Mutating a minibinder against an ArsR-type protein

The target is an HTH arsR-type domain-containing protein from Thermoplasmatales.

Target sequence: MVLKDLSSKVNVLFKEIDESLDTVRRHLSIVQTLLKDQPAGIIKISKLTGLAEHKIRYSLRILEKDGIIIPSKEGAMLSPDFIEDKNGIVEESSKIMQKCIELNDEIRKSFTGKK

Starting binder: GVSKKEFNRLFAEAAVRYLKRKYPKFSKKRLAEIVSDVVEMMEEEFEVEEAMEQVEKLIMFDGKDGMEQ

Backbone model:
């Protein structure tokens, strides 16, 4: 019984980051679609990404709010400012990866060596 | 007052009616979908003006895809 309870708590420890990574993956797939085929309306994005329209609308709202995309008469387009600073995104991604590595190291130190 | 769930439903019904008048060639079904998505995205207590702004931006993203067949 106690081990089952502990297993449930471990799942909770990673649920939020796992869901956030799925969200980032969706945002990225839309940005990648626009890099290749902008301007794109929601049906075109859905066909190219395989994402449901409501998930695309969620991502478009976030991407527009952060200035990554802009609306146009023909659909969504990448912001010119975003395109000019694409190296910054790679650097930010690397910083997130380092935080994950450090967290994994802390977890391994805490939970390895058990029988 | 009314519950938050009932307020959201009343807001959505009123918003779709208003938007259909403003965008008569835009599909009512897709307007309802967009409004529903925005209500689900917004914080528990949202400002009507902010929600409508988000809806109208999403209408622009649908573009021609949202027009009546």

All structures and effects on binding here are a prediction model's estimates, and none has been measured.

Is the effect of the binder mutation D37E on affinity positive, negative, or null? Asp37 rests on target His54 and forms a salt bridge with target Arg57. The predicted effect is null. Glutamate keeps the charge and both contacts, and the starting binder remains the best design so far.

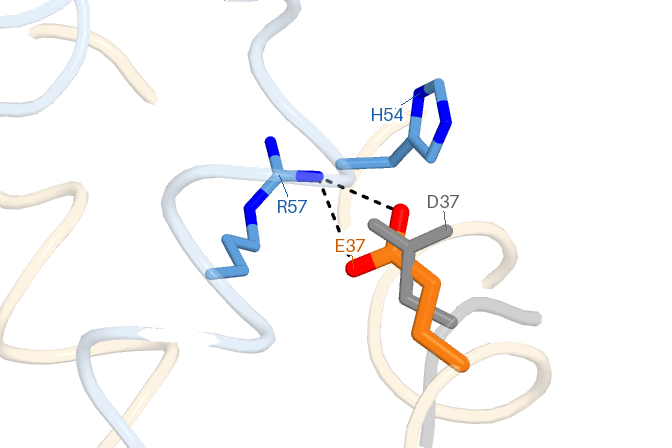
D37E beside target His54 and Arg57, with the old side chain gray, the new one orange and target residues blue. The close-ups each come from a single predicted structure, whose polar contacts are dashed; the discussion ignores those that don't recur across predictions.

Is D65Y likely to hurt the interaction? Asp65, in a binder loop, touches target Gly41 and Ile43 and hydrogen-bonds to the target backbone at Ile42 and Ile43. Yes, it is predicted to hurt. The tyrosine cannot be placed reliably, so the cause is uncertain.

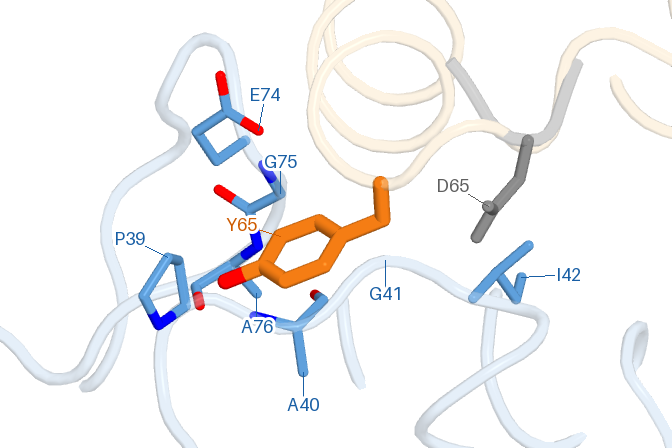
D65Y overlaid on the earlier pose, near target Gly41, Ile42 and Glu74.

Is E33M/L58S/D62Y/K64R a gain-of-affinity mutant? Binder Glu33 and Asp62 pair with target Arg57, binder Leu58 leans on it, and binder Lys64 has no steady partner. No, predicted affinity is about unchanged, and the mutant is dropped. Tyr62 gains packing and hydrogen bonds, but Met33 and Ser58 only graze the target, so gains and losses may cancel.

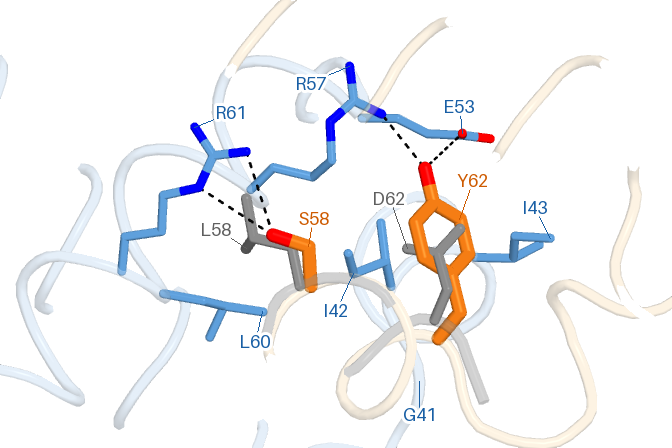
D62Y and L58S near target Ile42, Ile43, Glu53 and Arg57.

If the binder carried D62T, would binding get stronger? Asp62 touches target Ile42 besides pairing with Arg57. No, modelled binding stays about the same, and Asp62 remains. Threonine loses the salt bridge, suggesting that this pairing contributes little.

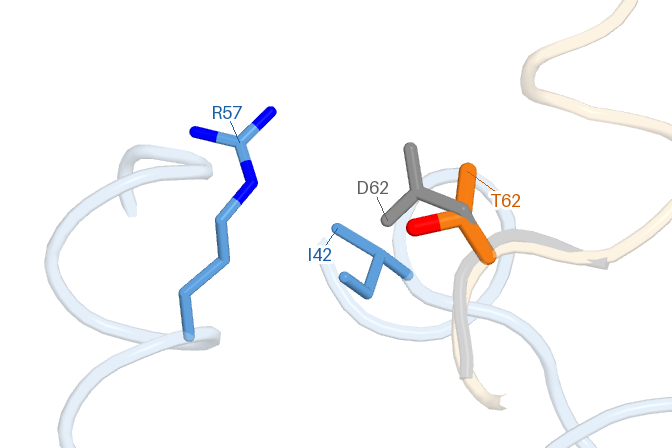
D62T beside target Ile42 and Arg57.

What is the effect of D62Y alone, replacing that same partner of target Ile42 and Arg57? It is strongly positive in the prediction, and this becomes the best design so far. The ring lies against target Ile42, Ile43 and Arg57, with hydrogen bonds to target Glu53 and Arg57. Binder Phe61 also gains a backbone hydrogen bond to target Ile42. Tyrosine probably suits this patch by serving both its greasy and its charged side chains. The three mutations that accompanied it earlier apparently offset its benefit.

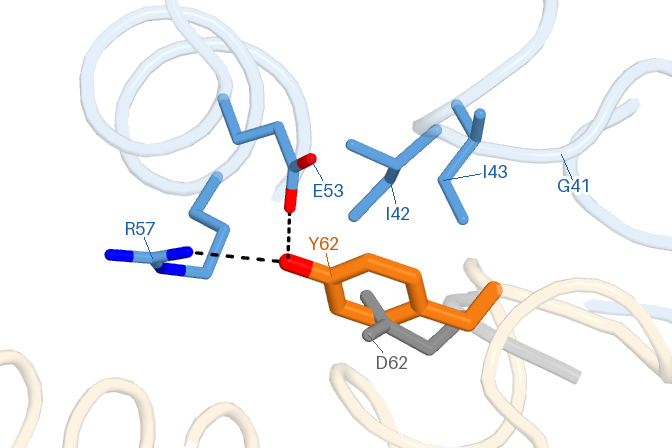
D62Y among target Ile42, Ile43, Glu53 and Arg57.

Could D37Y hurt the interaction? Asp37 now just pairs with target Arg57. Yes, the model expects it to, and it is set aside. Tyrosine rests on that arginine, but the salt bridges from binder positions 37 and 33 both disappear, and packing is probably a poor substitute.

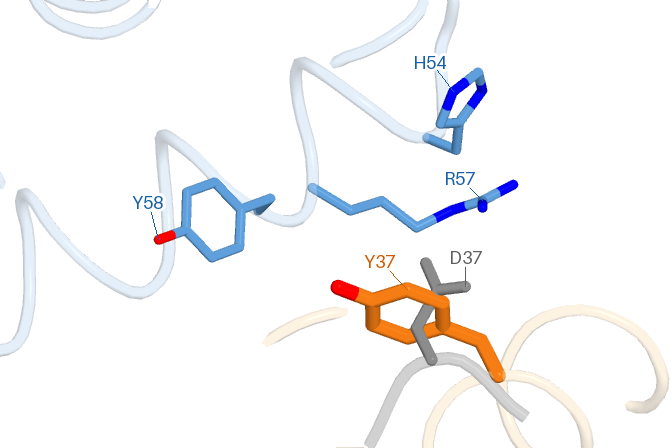
D37Y near target His54, Arg57 and Tyr58.

Is F61M a gain-of-affinity mutation? Phe61 nestles among target Ile42, Leu60, Glu64, Ile69, Ile70, Pro71 and Ala76. Yes, predicted affinity improves, and it is carried forward. Methionine keeps the backbone hydrogen bond and most of the packing, trading target Glu64 and Ile70 for Gly75, while binder Lys57 reaches target Pro71. A flexible chain may settle more easily here, though the contacts offer no clear explanation.

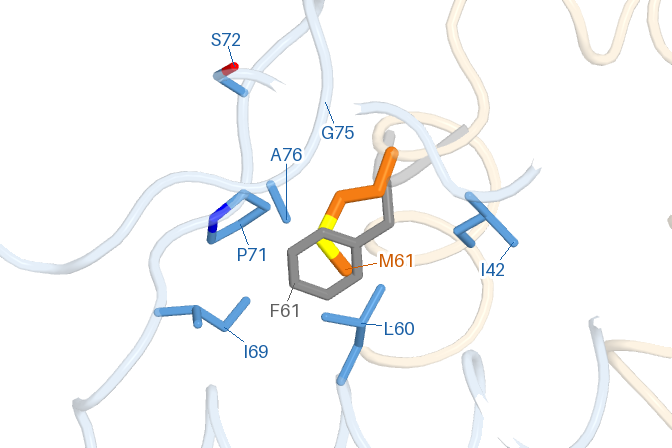
F61M among target Ile42, Leu60, Ile69, Pro71 and Ala76.

Would binding strengthen with D37E/M41D/L58M/M61F? Binder Asp37 and Leu58 contact target Arg57, binder Met41 touches target Arg61, and binder Met61 fills the hydrophobic patch. Yes, it is predicted to strengthen, and all four are kept. Asp41 adds a salt bridge to target Arg61, Met58 spans both arginines, Glu37 retains its bridge, and Phe61 recovers its former contacts. Fuller engagement of the arginines is a plausible reason, but this mutant isolates no single mutation.

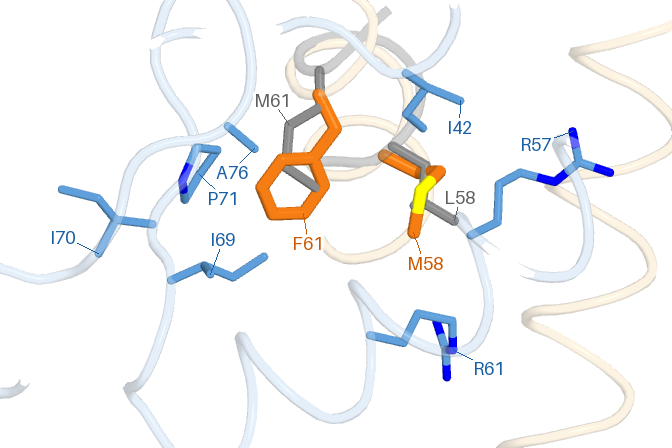
M61F and L58M near target Ile42, Arg57, Arg61 and Pro71.

Is D41W/M42Y/Y62D/K64Y positive, negative, or null for affinity? Asp41 pairs with target Arg61, Tyr62 links the target's isoleucines with its Glu53 and Arg57, and binder Met42 and Lys64 make little or no contact. The prediction is strongly negative. Trp41 and Tyr64 add packing, but the bridge to target Arg61 goes, and Asp62 gives up target Ile43 and Glu53. Undoing the earlier tyrosine gain probably explains much of the drop.

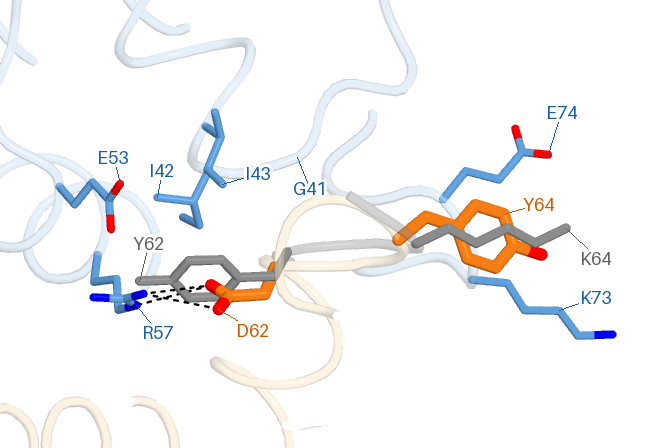
Y62D and K64Y near target Ile42, Arg57, Lys73 and Glu74.

Is K28E/R30E/F61W/D65G likely to harm binding? In the binder, Lys28 has no steady contact, Arg30 touches target Ile43 and pairs with target Glu53, Phe61 fills its patch, and Asp65 brushes target Ile43. Yes, the predicted harm is large. Glu30 loses both contacts, and Trp61 misses target Ile70 and Ala76. Charge reversal and an oversized ring could each contribute.

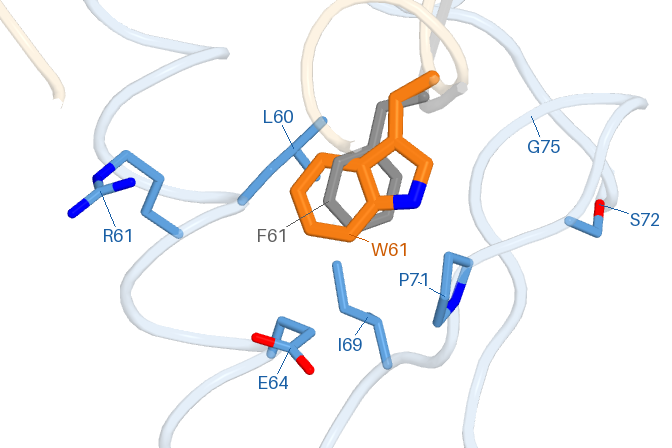
F61W among target Leu60, Glu64, Ile69 and Pro71.

Does V38L bring a gain in affinity? Val38 only grazes target Arg61. No, computed affinity is essentially unchanged, and valine stays. Leucine makes no lasting contact, suggesting a peripheral position.

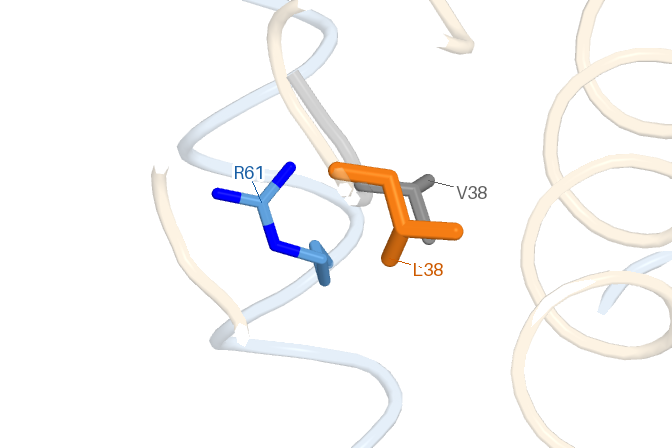
V38L near target Arg61.

If the binder carried G63D, would it hold more tightly? Gly63 sits in a loop skimming target Lys73, Glu74 and Gly75. No, predicted binding weakens greatly. Asp63 reaches target Ile42 and pairs with target Arg57, but the binder shifts, and its Lys57 and Met60 lose target Pro71. Glycine's small size or backbone freedom may be needed for the earlier pose.

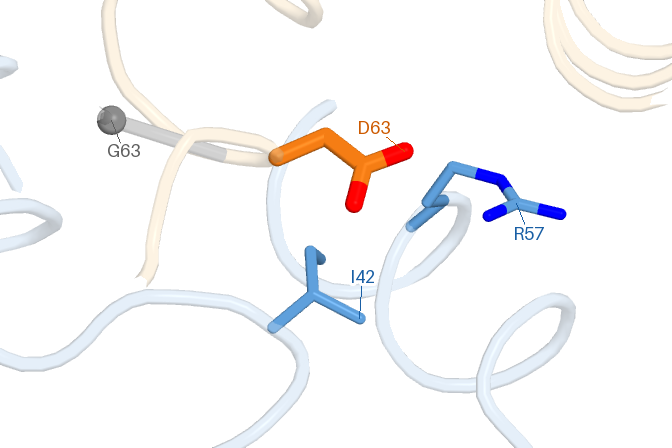
G63D near target Ile42 and Arg57, with the old binder overlaid on the new pose.

Which way does Y62N move affinity? Tyr62 covers target Ile42 and Ile43 and hydrogen-bonds to target Glu53 and Arg57. The computed effect is strongly negative. Asparagine retains only target Ile42, and binder Phe61 loses its backbone hydrogen bond. A short polar side chain apparently cannot replace the ring's reach and surface.

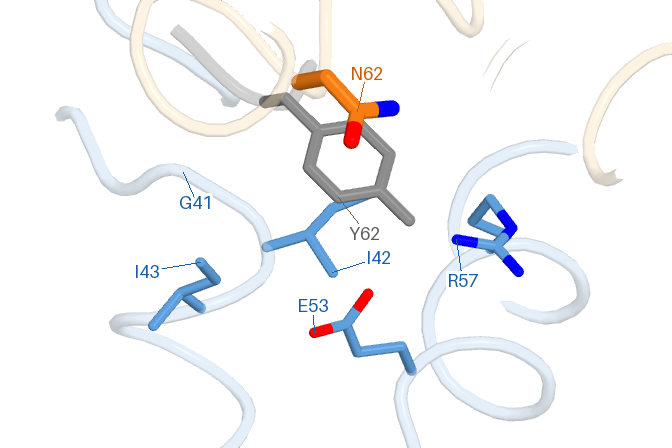
Y62N among target Ile42, Ile43, Glu53 and Arg57.

Would D41E/M42L/Q54L/M58D hurt the interaction? In the binder, Asp41 pairs with target Arg61, Gln54 brushes it, Met58 lies across target Arg57 and Arg61, and Met42 has no steady partner. Yes, severely, according to the prediction. Glu41 and Asp58 both form salt bridges with target Arg61, yet neither packs against it. Extra charge may not repay the lost nonpolar contact.

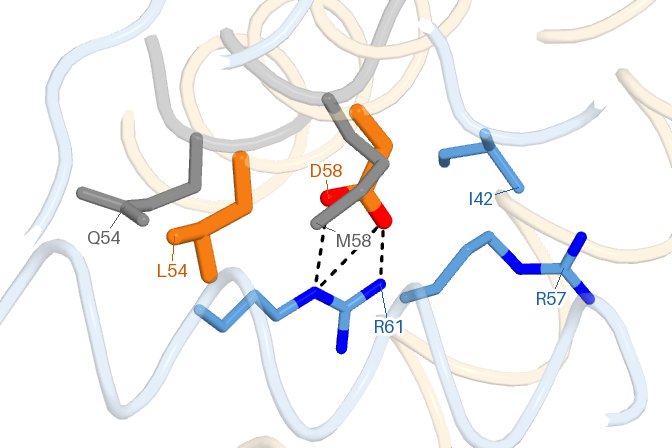
M58D and Q54L near target Ile42, Arg57 and Arg61.

Is D41E/E44D/M58N/Q69E a gain-of-affinity mutant? Binder Asp41 and Met58 engage the target arginines, while binder Glu44 and Gln69 lack steady contacts. No, it reduces predicted affinity. Glu41 keeps its salt bridge without the packing, and Asn58 leaves both arginines. This again suggests that Met58 matters, although both mutants that remove it also carry D41E.

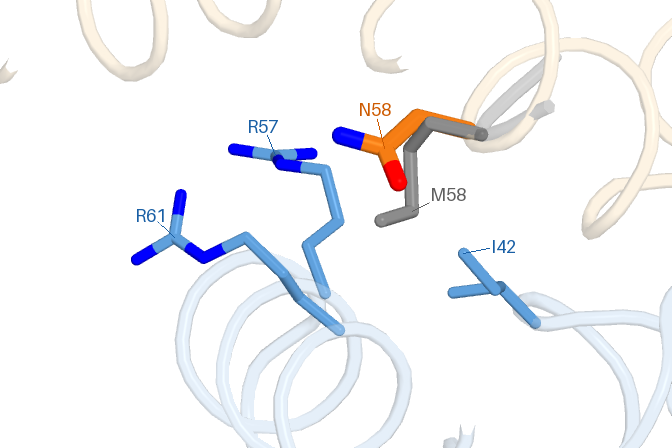
M58N near target Ile42, Arg57 and Arg61.

Would K64Y alone strengthen binding? Lys64 lightly touches target Lys73. No, binding is expected to stay about the same, and lysine is retained. Tyrosine lies against target Lys73 and Glu74, but contact with this polar loop seems to be worth little.

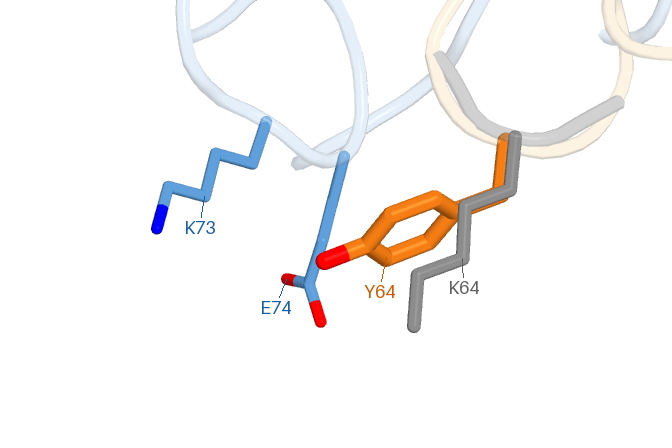
K64Y beside target Lys73 and Glu74.

Is the effect of Q54E positive, negative, or null? Gln54 makes glancing contact with target Arg61. It is null in the model, so glutamine stays. Glu54 forms no bridge to the arginine and sits near the like-charged target Glu64, which may offset any attraction.

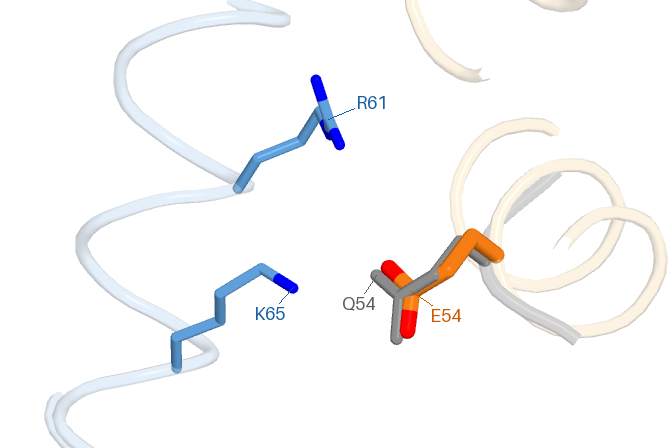
Q54E near target Arg61 and Lys65.

Is E37D likely to hurt? Glu37 pairs with target Arg57. Yes, predicted binding suffers. Aspartate keeps the bridge, but binder Ile34 loses its contact with that arginine. Since the two acids were interchangeable in the starting binder, the longer one's advantage probably depends on the mutations around it.

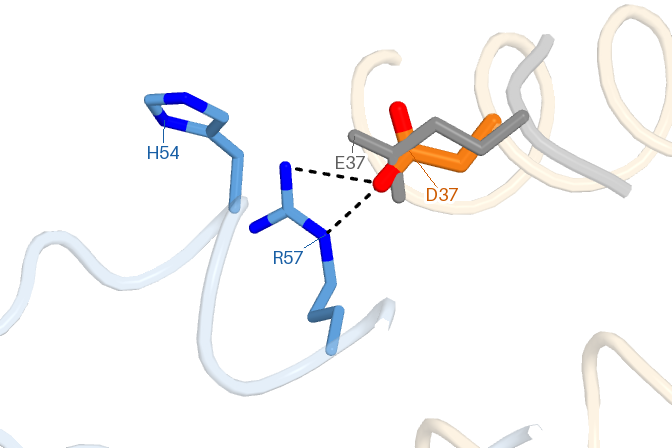
E37D beside target His54 and Arg57.

The best design overall carries D37E/M41D/L58M/D62Y. It is predicted to bind far better than the starting binder, with a confidently modelled interface.

Final binder: GVSKKEFNRLFAEAAVRYLKRKYPKFSKKRLAEIVSEVVEDMEEEFEVEEAMEQVEKMIMFYGKDGMEQ

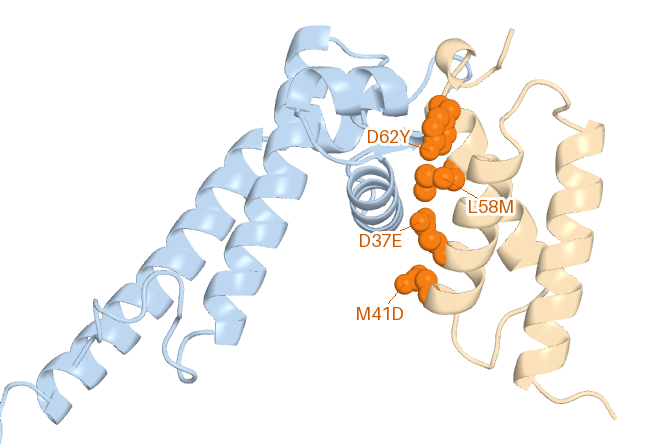
The final complex, with the target pale blue, the binder pale orange and side chains that differ from the start as orange spheres.

What does this target want from a binder? The predictions most clearly favor tyrosine at binder position 62, covering target Ile42 and Ile43 while hydrogen-bonding to target Glu53 and Arg57. Beside it, they favor phenylalanine or methionine at binder position 61 for the patch around target Leu60, Ile69 and Pro71. Target Arg57 and Arg61 appear best served by both charge and packing, from binder Glu33, Glu37 and Asp41 together with Ile34 and Met58. Binder Arg30 and Lys57 complement target Glu53 and Glu64.

The predictions disfavor short polar residues at binder position 62, tyrosine at 37 or 65, and aspartate in place of Gly63. On the less direct evidence of combined mutations, they also disfavor polar residues at 58, an acid at 30 and tryptophan at 61. The single changes at binder positions 38, 54 and 64 bring no predicted gain.